# Shaping an antibody Fv against the RNase III domain of Rickettsia felis

This site poses a problem of mixed chemistry: its helices and loops set aromatic and aliphatic side chains beside amides and charges. A binder must cover the nonpolar surface while leaving polar groups with partners or access to water. The target is the RNase III domain of Ribonuclease 3 from Rickettsia felis, and the binder is an antibody Fv.

Target sequence: FEKLEKLLGYSFKNKELLIEALSHPSLRQHHEYKDDKDYERLEFLGDAVLNLVVTEILFKNFANYNEGNLAKIRSYLVCKETICVVGTKLTLKDYIIMTHGEEVAGGRDNPNNIENATEALIAAIYLDSN

Starting design: VH: QVQLQESGPGLVKPSETLSLTCTVSGFSIDGYFWHWVRQAPGKGLEWLGVIFAQGIAFYNTPFTSRLTISVDTSKNQFSLKLSSVTAADTAVYYCARDEDDYLDHWGQGTLVTVSS VL: EIVLTQSPDFQSVTPKEKVTITCRASQSVGGFLHWYQQKPDQSPKLLIKHVSSPASGIPSRFSGSGSGTDFTLTINSLEAEDAATYYCQQSYGRRATFGQGTKLEIK

In silico complex, binder last:
Amino acid sequence: FEKLEKLLGYSFKNKELLIEALSHPSLRQHHEYKDDKDYERLEFLGDAVLNLVVTEILFKNFANYNEGNLAKIRSYLVCKETICVVGTKLTLKDYIIMTHGEEVAGGRDNPNNIENATEALIAAIYLDSN
Amino acid sequence: QVQLQESGPGLVKPSETLSLTCTVSGFSIDGYFWHWVRQAPGKGLEWLGVIFAQGIAFYNTPFTSRLTISVDTSKNQFSLKLSSVTAADTAVYYCARDEDDYLDHWGQGTLVTVSS
Amino acid sequence: EIVLTQSPDFQSVTPKEKVTITCRASQSVGGFLHWYQQKPDQSPKLLIKHVSSPASGIPSRFSGSGSGTDFTLTINSLEAEDAATYYCQQSYGRRATFGQGTKLEIK
């Protein structure tokens, strides 16, 4: 994960958060993975963190835009397509941990998986950095 | 009174970059959204993209790898660059202002021909 | 992508007649549908915004209606100057799209 941390510009103090953020829900189908977590709960938190951070940036830096326009800009910045582009530039598809069955089904190239892992990663950084 | 004027080379060689500038007069470019739309000869209107603010732009899907829209607030201008052009990119190019999700002011348009 | 399909593609009309142009969206666009007029060799001009609201300076013979996926532009008592191509455009999606256009000519 050192290459990914370099791309992020962030080194995790708790590597278990990084692993959790990259763990696809398909892994929960395997009985041999005791205490394994997937990224779904981190994704839930990450959506809120992303919206908050983007809203604050827009508020502080775009004073000439009314609330309606700021909301429109935010919706474009946090849409699934934009998140997928960010995750793709971070090469996240290569780091997502999934079952063989999910991989054969094309899960590593699935935009939804890239998007979800990206949001989960945002939450992991948020929790690790406080 | 808002006025928009497209400018740039009318002839571009294949594989090169098409570069256009829209100059906005009578109004500040800040606080509004700005679009590029094109029309191939005898064809309909094709939306290319929008710039919301400096560094924040959104492109039509076929153009995401080739299109860049930028703004220069000091000159009250926004620009289009379309790389790796082919004859299929020959069109009249329009800039337009987004007032409230509709395009209320349009430039006069400039024809760009892509030819060897 | 939200596809807008206009009907008809072309219509030859007599002055003072009523003209109806339709725009059908591939999914609901709510009230985010707008109409433009483009006369030969001119830039498009905003005609109707948000389904039914005329833009500034638009003659009262132009009206818009519809909802959801089905929208109509109506020209009551067509004038010779109305010979143009008409486009609908949606702003509901993140990517704007235009209808293919409806060309009106005067008989």
């Amino acid at each position: 994960f050192e290459k990914l941390e370099k791309l992020l510009g962030y080194s995790f103090k708790n590597k278990e958060l990084l692993i959790e953020a990259l763990s696809h829900p398909s892994l929960r189908q395997h009985h041999e993975y005791k205490d394994d977590k997937d990224y779904e709960r981190l994704e839930f938190l990450g959506d809120a963190v992303l919206n908050l951070v983007v809203t604050e940036i827009l508020f502080k830096n775009f004073a000439n835009y009314n609330e309606g326009n700021l909301a429109k800009i935010r919706s474009y910045l946090v849409c699934k397509e934009t998140i997928c582009v960010v995750g793709t530039k971070l090469t996240l598809k290569d780091y997502i941990i999934m079952t063989h069955g999910e991989e054969v089904a094309g899960g590593r190239d699935n935009p939804n998986n890239i998007e979800n892992a990206t949001e989960a990663l945002i939450a992991a950084i948020y929790l690790d950095s406080n | 009174q808002v006025q928009l004027q497209e400018s740039g080379p009318g002839l571009v060689k294949p594989s090169e970059t098409l570069s256009l500038t829209c100059t906005v007069s009578g109004f500040s470019i800040d606080g509004y959204f700005w679009h590029w739309v094109r029309q191939a000869p005898g064809k309909g209107l094709e939306w290319l993209g929008v710039i919301f603010a400096q560094g924040i732009a959104f492109y039509n899907t076929p153009f995401t790898s080739r299109l860049t829209i930028s703004v220069d607030t000091s000159k009250n201008q926004f620009s289009l660059k379309l790389s790796s052009v082919t004859a299929a990119d020959t069109a009249v190019y329009y800039c337009a202002r987004d007032e409230d999700d509709y395009l209320d002011h349009w430039g006069q348009g400039t024809l760009v021909t892509v030819s060897s | 992508e939200i596809v807008l399909t206009q009907s008809p593609d072309f219509q030859s009309v007599t002055p003072k007649e009523k003209v109806t142009i339709t725009c059908r969206a591939s999914q609901s666009v709510g009230g985010f549908l707008h109409w433009y007029q483009q006369k030969p060799d001119q830039s498009p001009k905003l005609l109707i915004k948000h389904v039914s609201s005329p833009a500034s300076g638009i003659p009262s013979r132009f009206s818009g209606s519809g909802s959801g996926t089905d929208f109509t532009l109506t020209i009551n008592s067509l004038e010779a100057e109305d010979a143009a191509t008409y486009y609908c455009q949606q702003s509901y999606g993140r990517r704007a799209t235009f209808g293919q256009g409806t060309k009106l000519e005067i008989k």

All structures and binding effects here come from computation, not experiment. Residues are numbered sequentially along each chain.

## Heavy-chain Asp101Tyr

The starting design is the first running best. Its Asp101, in CDR-H3, forms a salt bridge with target Lys72. In the presence of Asp101Tyr, predicted binding appears diminished. The variant cannot be placed reliably on the target, so lost charge pairing is only a possible explanation in this background.

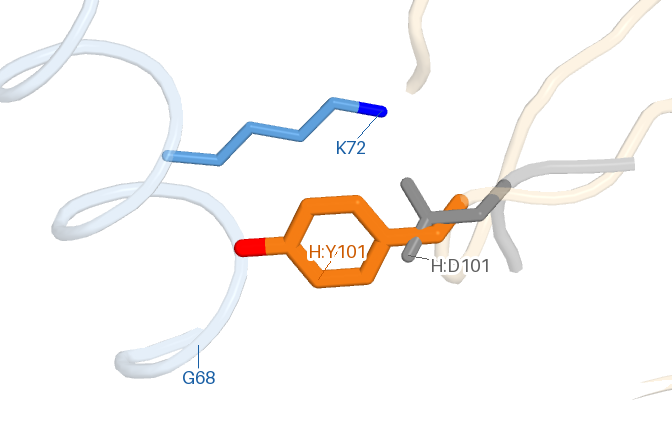
Heavy-chain Asp101Tyr beside target Gly68 and Lys72, with the old side chain gray, the new one orange and target residues blue. Here and below, any dashes link polar atoms that lie close in one sampled model; the text goes by what most predictions agree on, which may be fewer bonds.

## Heavy-chain Ala53Trp

Ala53, in CDR-H2, rests against target Phe62 and Tyr65. Relative to the running best, Ala53Trp is predicted to be strongly detrimental to binding. No dependable pose emerges; an indole probably cannot fit where a methyl group sits.

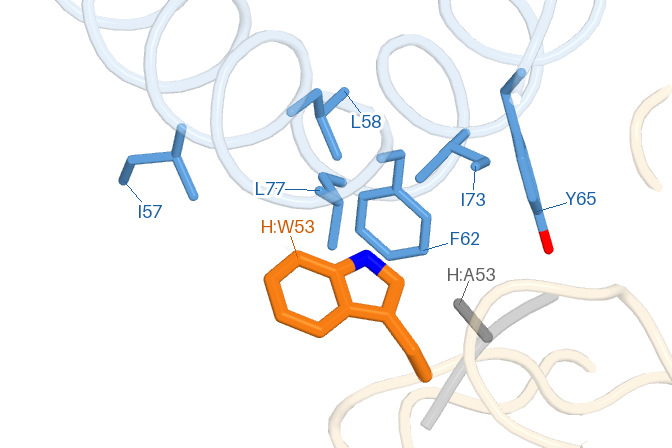
Heavy-chain Ala53Trp among target Phe62, Tyr65, Ile73 and Leu77.

## Heavy-chain Phe52Leu and Ala53Pro, light-chain Arg94Asn

Next to Ala53, heavy-chain Phe52 contacts target Ile73 and Tyr76 and makes a backbone hydrogen bond to Tyr65. Light-chain Arg94, in CDR-L3, engages target Tyr76 and Cys79. Introduce all three mutations and what you get is a steep decline in predicted binding. Proline may distort CDR-H2, but the pose is uncertain and the effects cannot be separated.

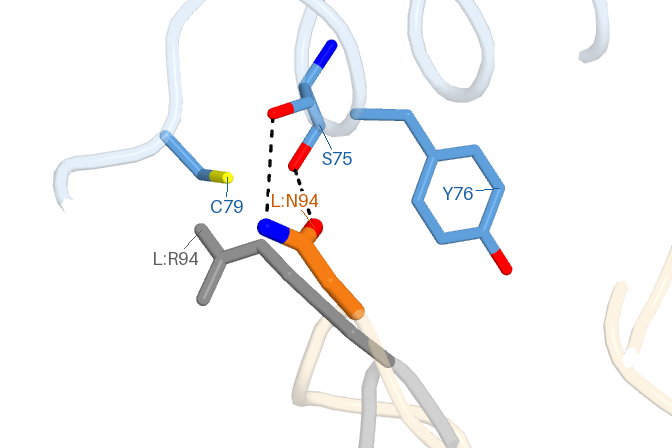
Light-chain Arg94Asn beside target Ser75, Tyr76 and Cys79.

## Light-chain Arg95Tyr

Arg95 forms a salt bridge with target Glu81. With tyrosine in its place, modelled binding appears diminished. The ring finds no lasting partner, suggesting that the lost bridge goes uncompensated here.

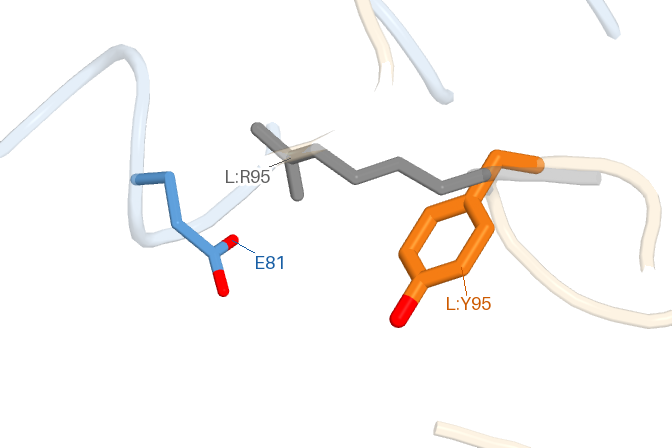
Light-chain Arg95Tyr near target Glu81.

## Heavy-chain Ile56Leu

Ile56, in CDR-H2, lies against target Phe62, Ile73 and Leu77. Ile56Leu is expected to be neutral for binding and is not kept. Leucine retains only target Leu77, but new packing of heavy-chain Phe33 and Val50 against target Tyr76 may compensate.

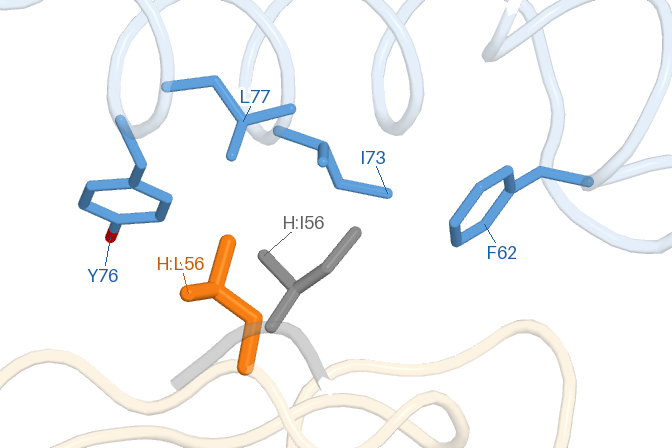
Heavy-chain Ile56Leu with target Phe62, Ile73, Tyr76 and Leu77.

## Heavy-chain Gly31Ile

Gly31, in CDR-H1, makes a backbone hydrogen bond to target Asn69. Introduce Gly31Ile and predicted binding hardly shifts, so glycine stays. Isoleucine meets target Asn64 and nearby backbone bonds form, while heavy-chain Ile56 loses packing, apparently an even trade.

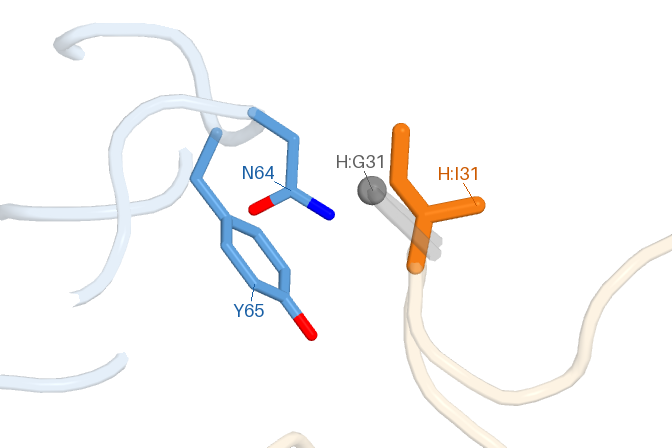
Heavy-chain Gly31Ile beside target Asn64 and Tyr65.

## Heavy-chain Ile56Phe

Ile56 still contacts target Phe62, Ile73 and Leu77. In the presence of Ile56Phe, computed binding appears enhanced, and this variant becomes the running best. The ring spans target Tyr76, Leu77 and Thr82, while backbone bonding to target Tyr65 passes from heavy-chain Phe52 to Gly31 and Tyr32. A broad aromatic face probably covers this helical patch better than either branched side chain.

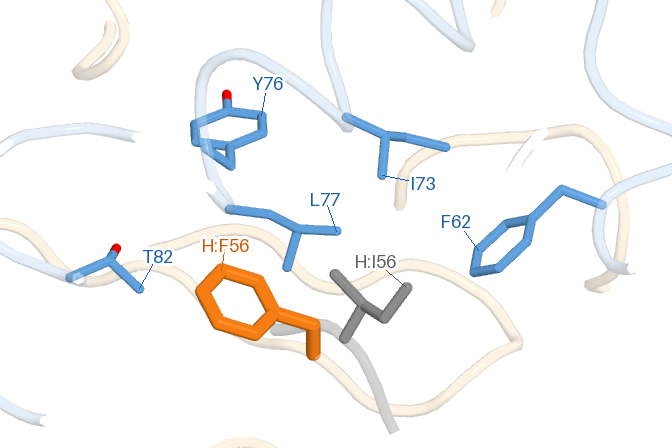
Heavy-chain Ile56Phe with target Phe62, Ile73, Tyr76, Leu77 and Thr82.

## Heavy-chain Phe33Thr

Phe33, in CDR-H1, sits among target Tyr65, Asn69, Lys72 and Ile73. Phe33Thr is predicted to be neutral for binding and is set aside. Threonine keeps only target Tyr65, but heavy-chain Phe52 reaches target Asn69, perhaps filling part of the gap.

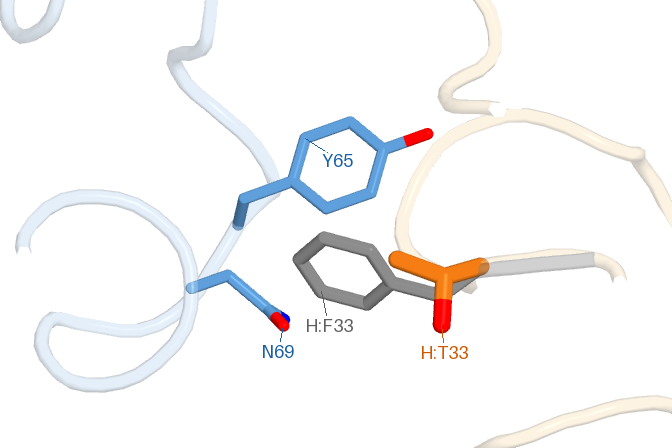
Heavy-chain Phe33Thr near target Tyr65 and Asn69, with the old binder superimposed on the new pose.

## Heavy-chain Phe33Ser

The same ring, touching target Tyr65, Asn69, Lys72 and Ile73, now gives way to serine. What you get is a decline in predicted binding. Serine only grazes target Tyr65 and Asn69; lacking threonine's methyl group, it probably offers too little nonpolar surface.

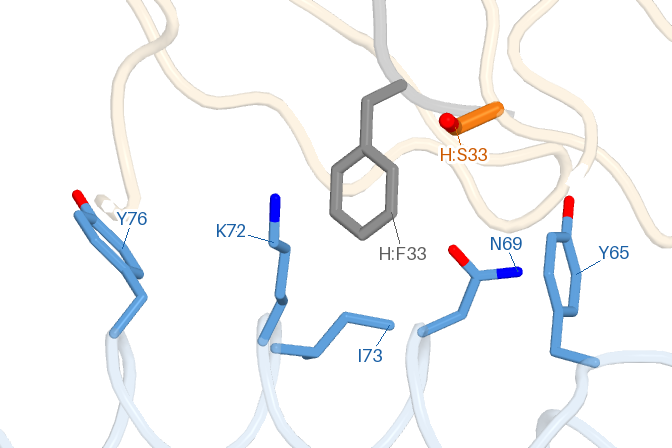
Heavy-chain Phe33Ser among target Tyr65, Asn69, Lys72, Ile73 and Tyr76.

## Heavy-chain Tyr32Phe, Asp98Glu and Asp101Tyr

Tyr32 makes a backbone hydrogen bond to target Tyr65, and both aspartates pair with target Lys72. With all three mutations, modelled binding appears unaffected, and none is kept. Heavy-chain Phe32 preserves the backbone bond and Glu98 its salt bridge, while Tyr101 lies against the lysine. That packing may offset the lost charge here.

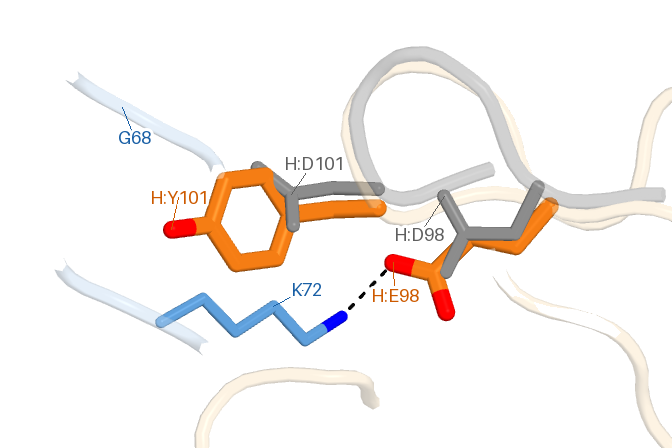
Heavy-chain Asp101Tyr and Asp98Glu beside target Gly68 and Lys72.

## Heavy-chain Tyr32Ala and Phe52Val, light-chain Arg95Tyr

Tyr32 has its backbone bond to target Tyr65, heavy-chain Phe52 contacts target Phe62, Tyr65 and Ile73, and light-chain Arg95 pairs with target Glu81. The combination is expected to be neutral for binding and is not adopted. Alanine keeps the backbone bond, valine retains target Tyr65 and Ile73, and tyrosine brushes target Tyr76. New hydrogen bonds from heavy-chain Gln54 and Glu99 may balance the missing salt bridge.

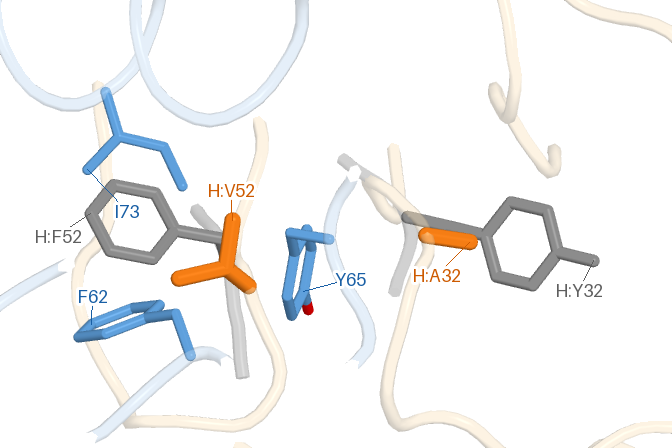
Heavy-chain Phe52Val and Tyr32Ala with target Phe62, Tyr65 and Ile73.

## Heavy-chain Glu99Asp and Asp101Tyr, light-chain Arg94Asn

Glu99 scarcely reaches target Asn69, heavy-chain Asp101 pairs with target Lys72, and light-chain Arg94 engages target Ser75, Tyr76 and Cys79. Introduce these mutations and you get an improvement in predicted binding, so all three enter the running best.

Heavy-chain Asp99 hydrogen bonds to target Asn69, the new tyrosine leans on target Lys72, and light-chain Asn94 keeps the packing and backbone bond to target Tyr76. The shorter acid may align better with the target's amide, although no single mutation can claim the gain.

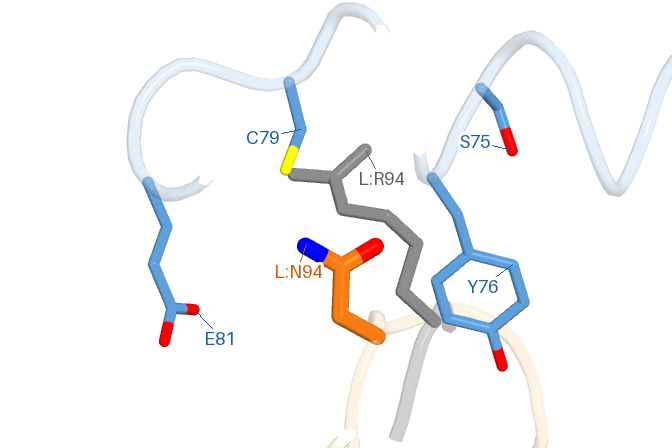
Light-chain Arg94Asn near target Ser75, Tyr76, Cys79 and Glu81.

## Heavy-chain Gln54Ile

Gln54, in CDR-H2, rests on target Phe62. In the presence of Gln54Ile, computed binding appears diminished. Isoleucine makes no stable contact, although nearby aromatics gain some. Its shorter, branched side chain probably lacks glutamine's reach.

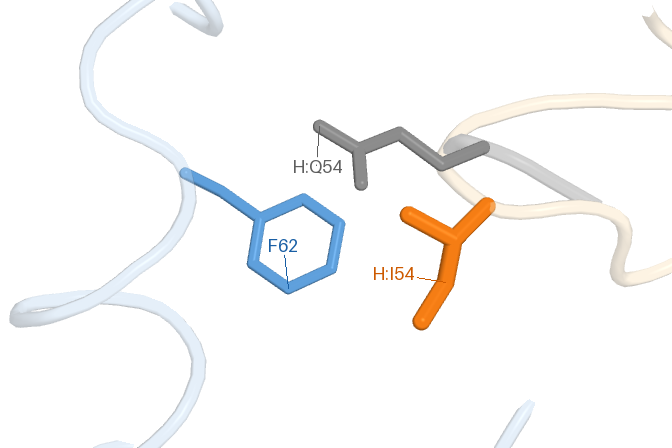
Heavy-chain Gln54Ile near target Phe62.

## Heavy-chain Phe33Leu and Asp100Leu, light-chain Arg95Asn

Phe33 now contacts target Tyr65, Asn69, Lys72, Ile73 and Tyr76. Heavy-chain Asp100 grazes target Asn69, and light-chain Arg95 pairs with target Glu81. Together the mutations are predicted to be neutral for binding, leaving the running best unchanged. Heavy-chain Leu33 keeps every partner except target Tyr65, while heavy-chain Leu100 meets target Gly68 and makes a backbone bond to Asn69. The salt bridges of light-chain Arg95 and heavy-chain Asp98 disappear, so gains and losses may cancel.

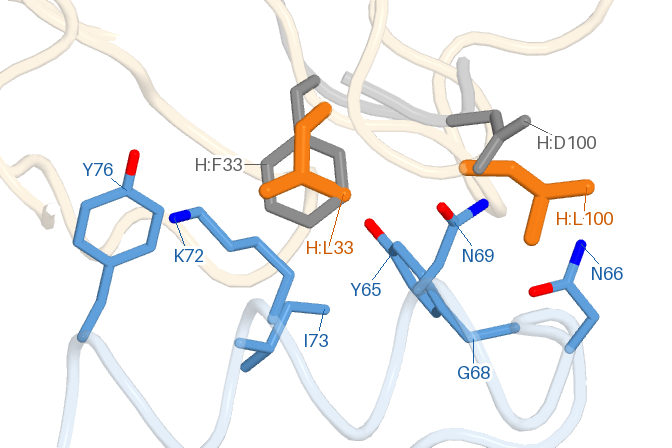
Heavy-chain Phe33Leu and Asp100Leu with target Tyr65, Gly68, Asn69, Lys72, Ile73 and Tyr76.

## Heavy-chain Asp100Gln

Asp100, in CDR-H3, only skims target Asn69. Introduce Asp100Gln and predicted binding declines. Glutamine gains a backbone hydrogen bond to that asparagine, so the contacts do not explain the result.

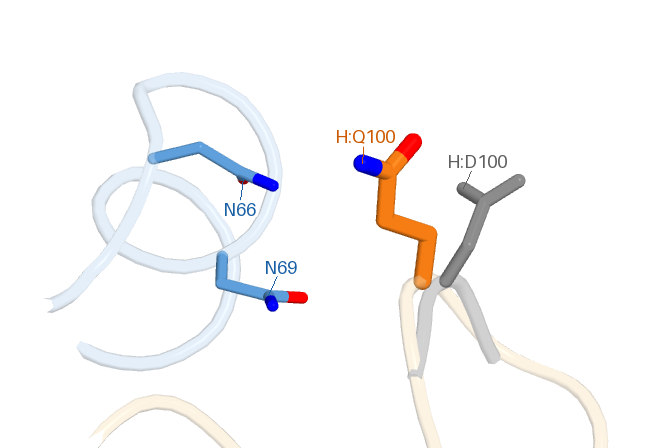
Heavy-chain Asp100Gln beside target Asn66 and Asn69.

## Heavy-chain Phe52Leu, Ala53Pro and Asp98Glu

Phe52 lies against target Ile73 and Tyr76. Heavy-chain Ala53 touches target Phe62 and Ile73 and makes a backbone bond to Tyr65, while heavy-chain Asp98 pairs with target Lys72. The combination is expected to be severely detrimental to binding. Leucine and glutamate preserve their predecessors' contacts, but proline keeps only a glancing contact with target Tyr65. Rigid and lacking an amide hydrogen, it is the likeliest cause, though never tested alone.

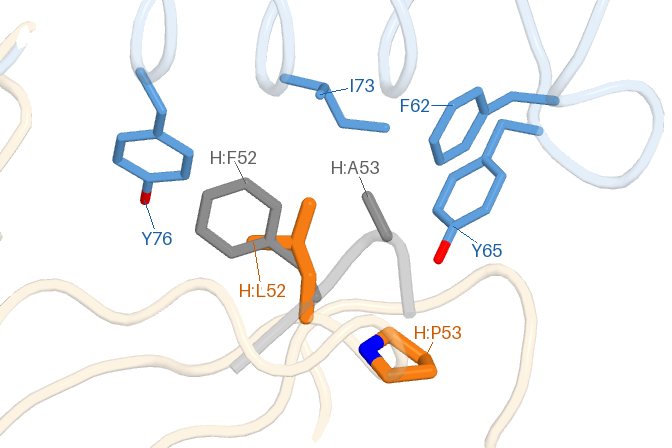
Heavy-chain Phe52Leu and Ala53Pro with target Phe62, Tyr65, Ile73 and Tyr76.

## Heavy-chain Phe33Leu

Phe33 touches target Tyr65, Asn69, Lys72, Ile73 and Tyr76. With Phe33Leu alone, modelled binding appears enhanced, and the mutation is kept. Leucine releases only target Tyr65, which heavy-chain Phe52 takes up along with target Phe62, and heavy-chain Phe56 regains target Tyr76. A smaller hydrophobe may let CDR-H2 settle closer, outweighing the loss of the heavy-chain Asp98 salt bridge.

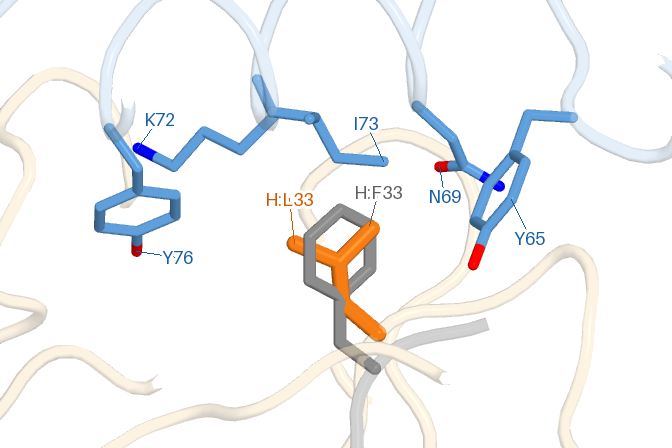
Heavy-chain Phe33Leu among target Tyr65, Asn69, Lys72, Ile73 and Tyr76.

## What this target wants from a binder

The best design carries heavy-chain Phe33Leu, Ile56Phe, Glu99Asp and Asp101Tyr with light-chain Arg94Asn. It is predicted to bind far better than the start, with moderate confidence in the modelled interface.

Final design: VH: QVQLQESGPGLVKPSETLSLTCTVSGFSIDGYLWHWVRQAPGKGLEWLGVIFAQGFAFYNTPFTSRLTISVDTSKNQFSLKLSSVTAADTAVYYCARDDDYYLDHWGQGTLVTVSS VL: EIVLTQSPDFQSVTPKEKVTITCRASQSVGGFLHWYQQKPDQSPKLLIKHVSSPASGIPSRFSGSGSGTDFTLTINSLEAEDAATYYCQQSYGNRATFGQGTKLEIK

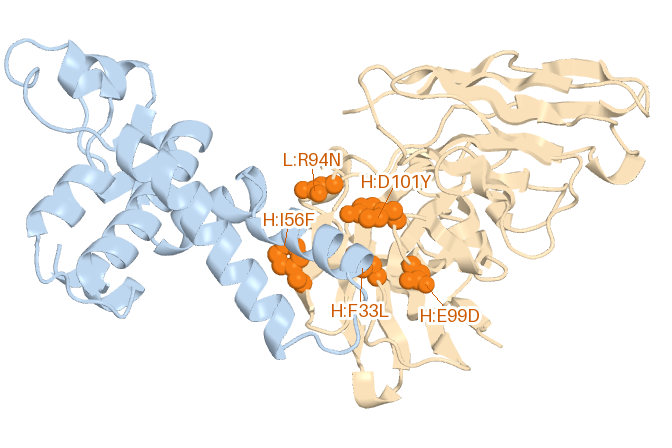
The final complex, with the target pale blue, the binder pale orange and the mutated side chains as orange spheres.

The predictions favor a fitted nonpolar center: heavy-chain leucine at 33 against target Ile73 and Tyr76, and phenylalanine at 56 over target Tyr76, Leu77 and Thr82, supported by heavy-chain Phe52 and Phe58. Near target Phe62 and Tyr65, they favor the small heavy-chain Ala53 and the long, polar Gln54.

Around this center, they favor heavy-chain aspartates at 99 and 100 facing target Asn69, and light-chain Arg95 opposite target Glu81. Heavy-chain Tyr101 and light-chain Asn94 are favored only as a set with heavy-chain Asp99.

The predictions disfavor tryptophan and probably proline at heavy-chain 53, serine at 33, isoleucine at 54 and glutamine at 100, as well as giving up a salt bridge without compensating contacts.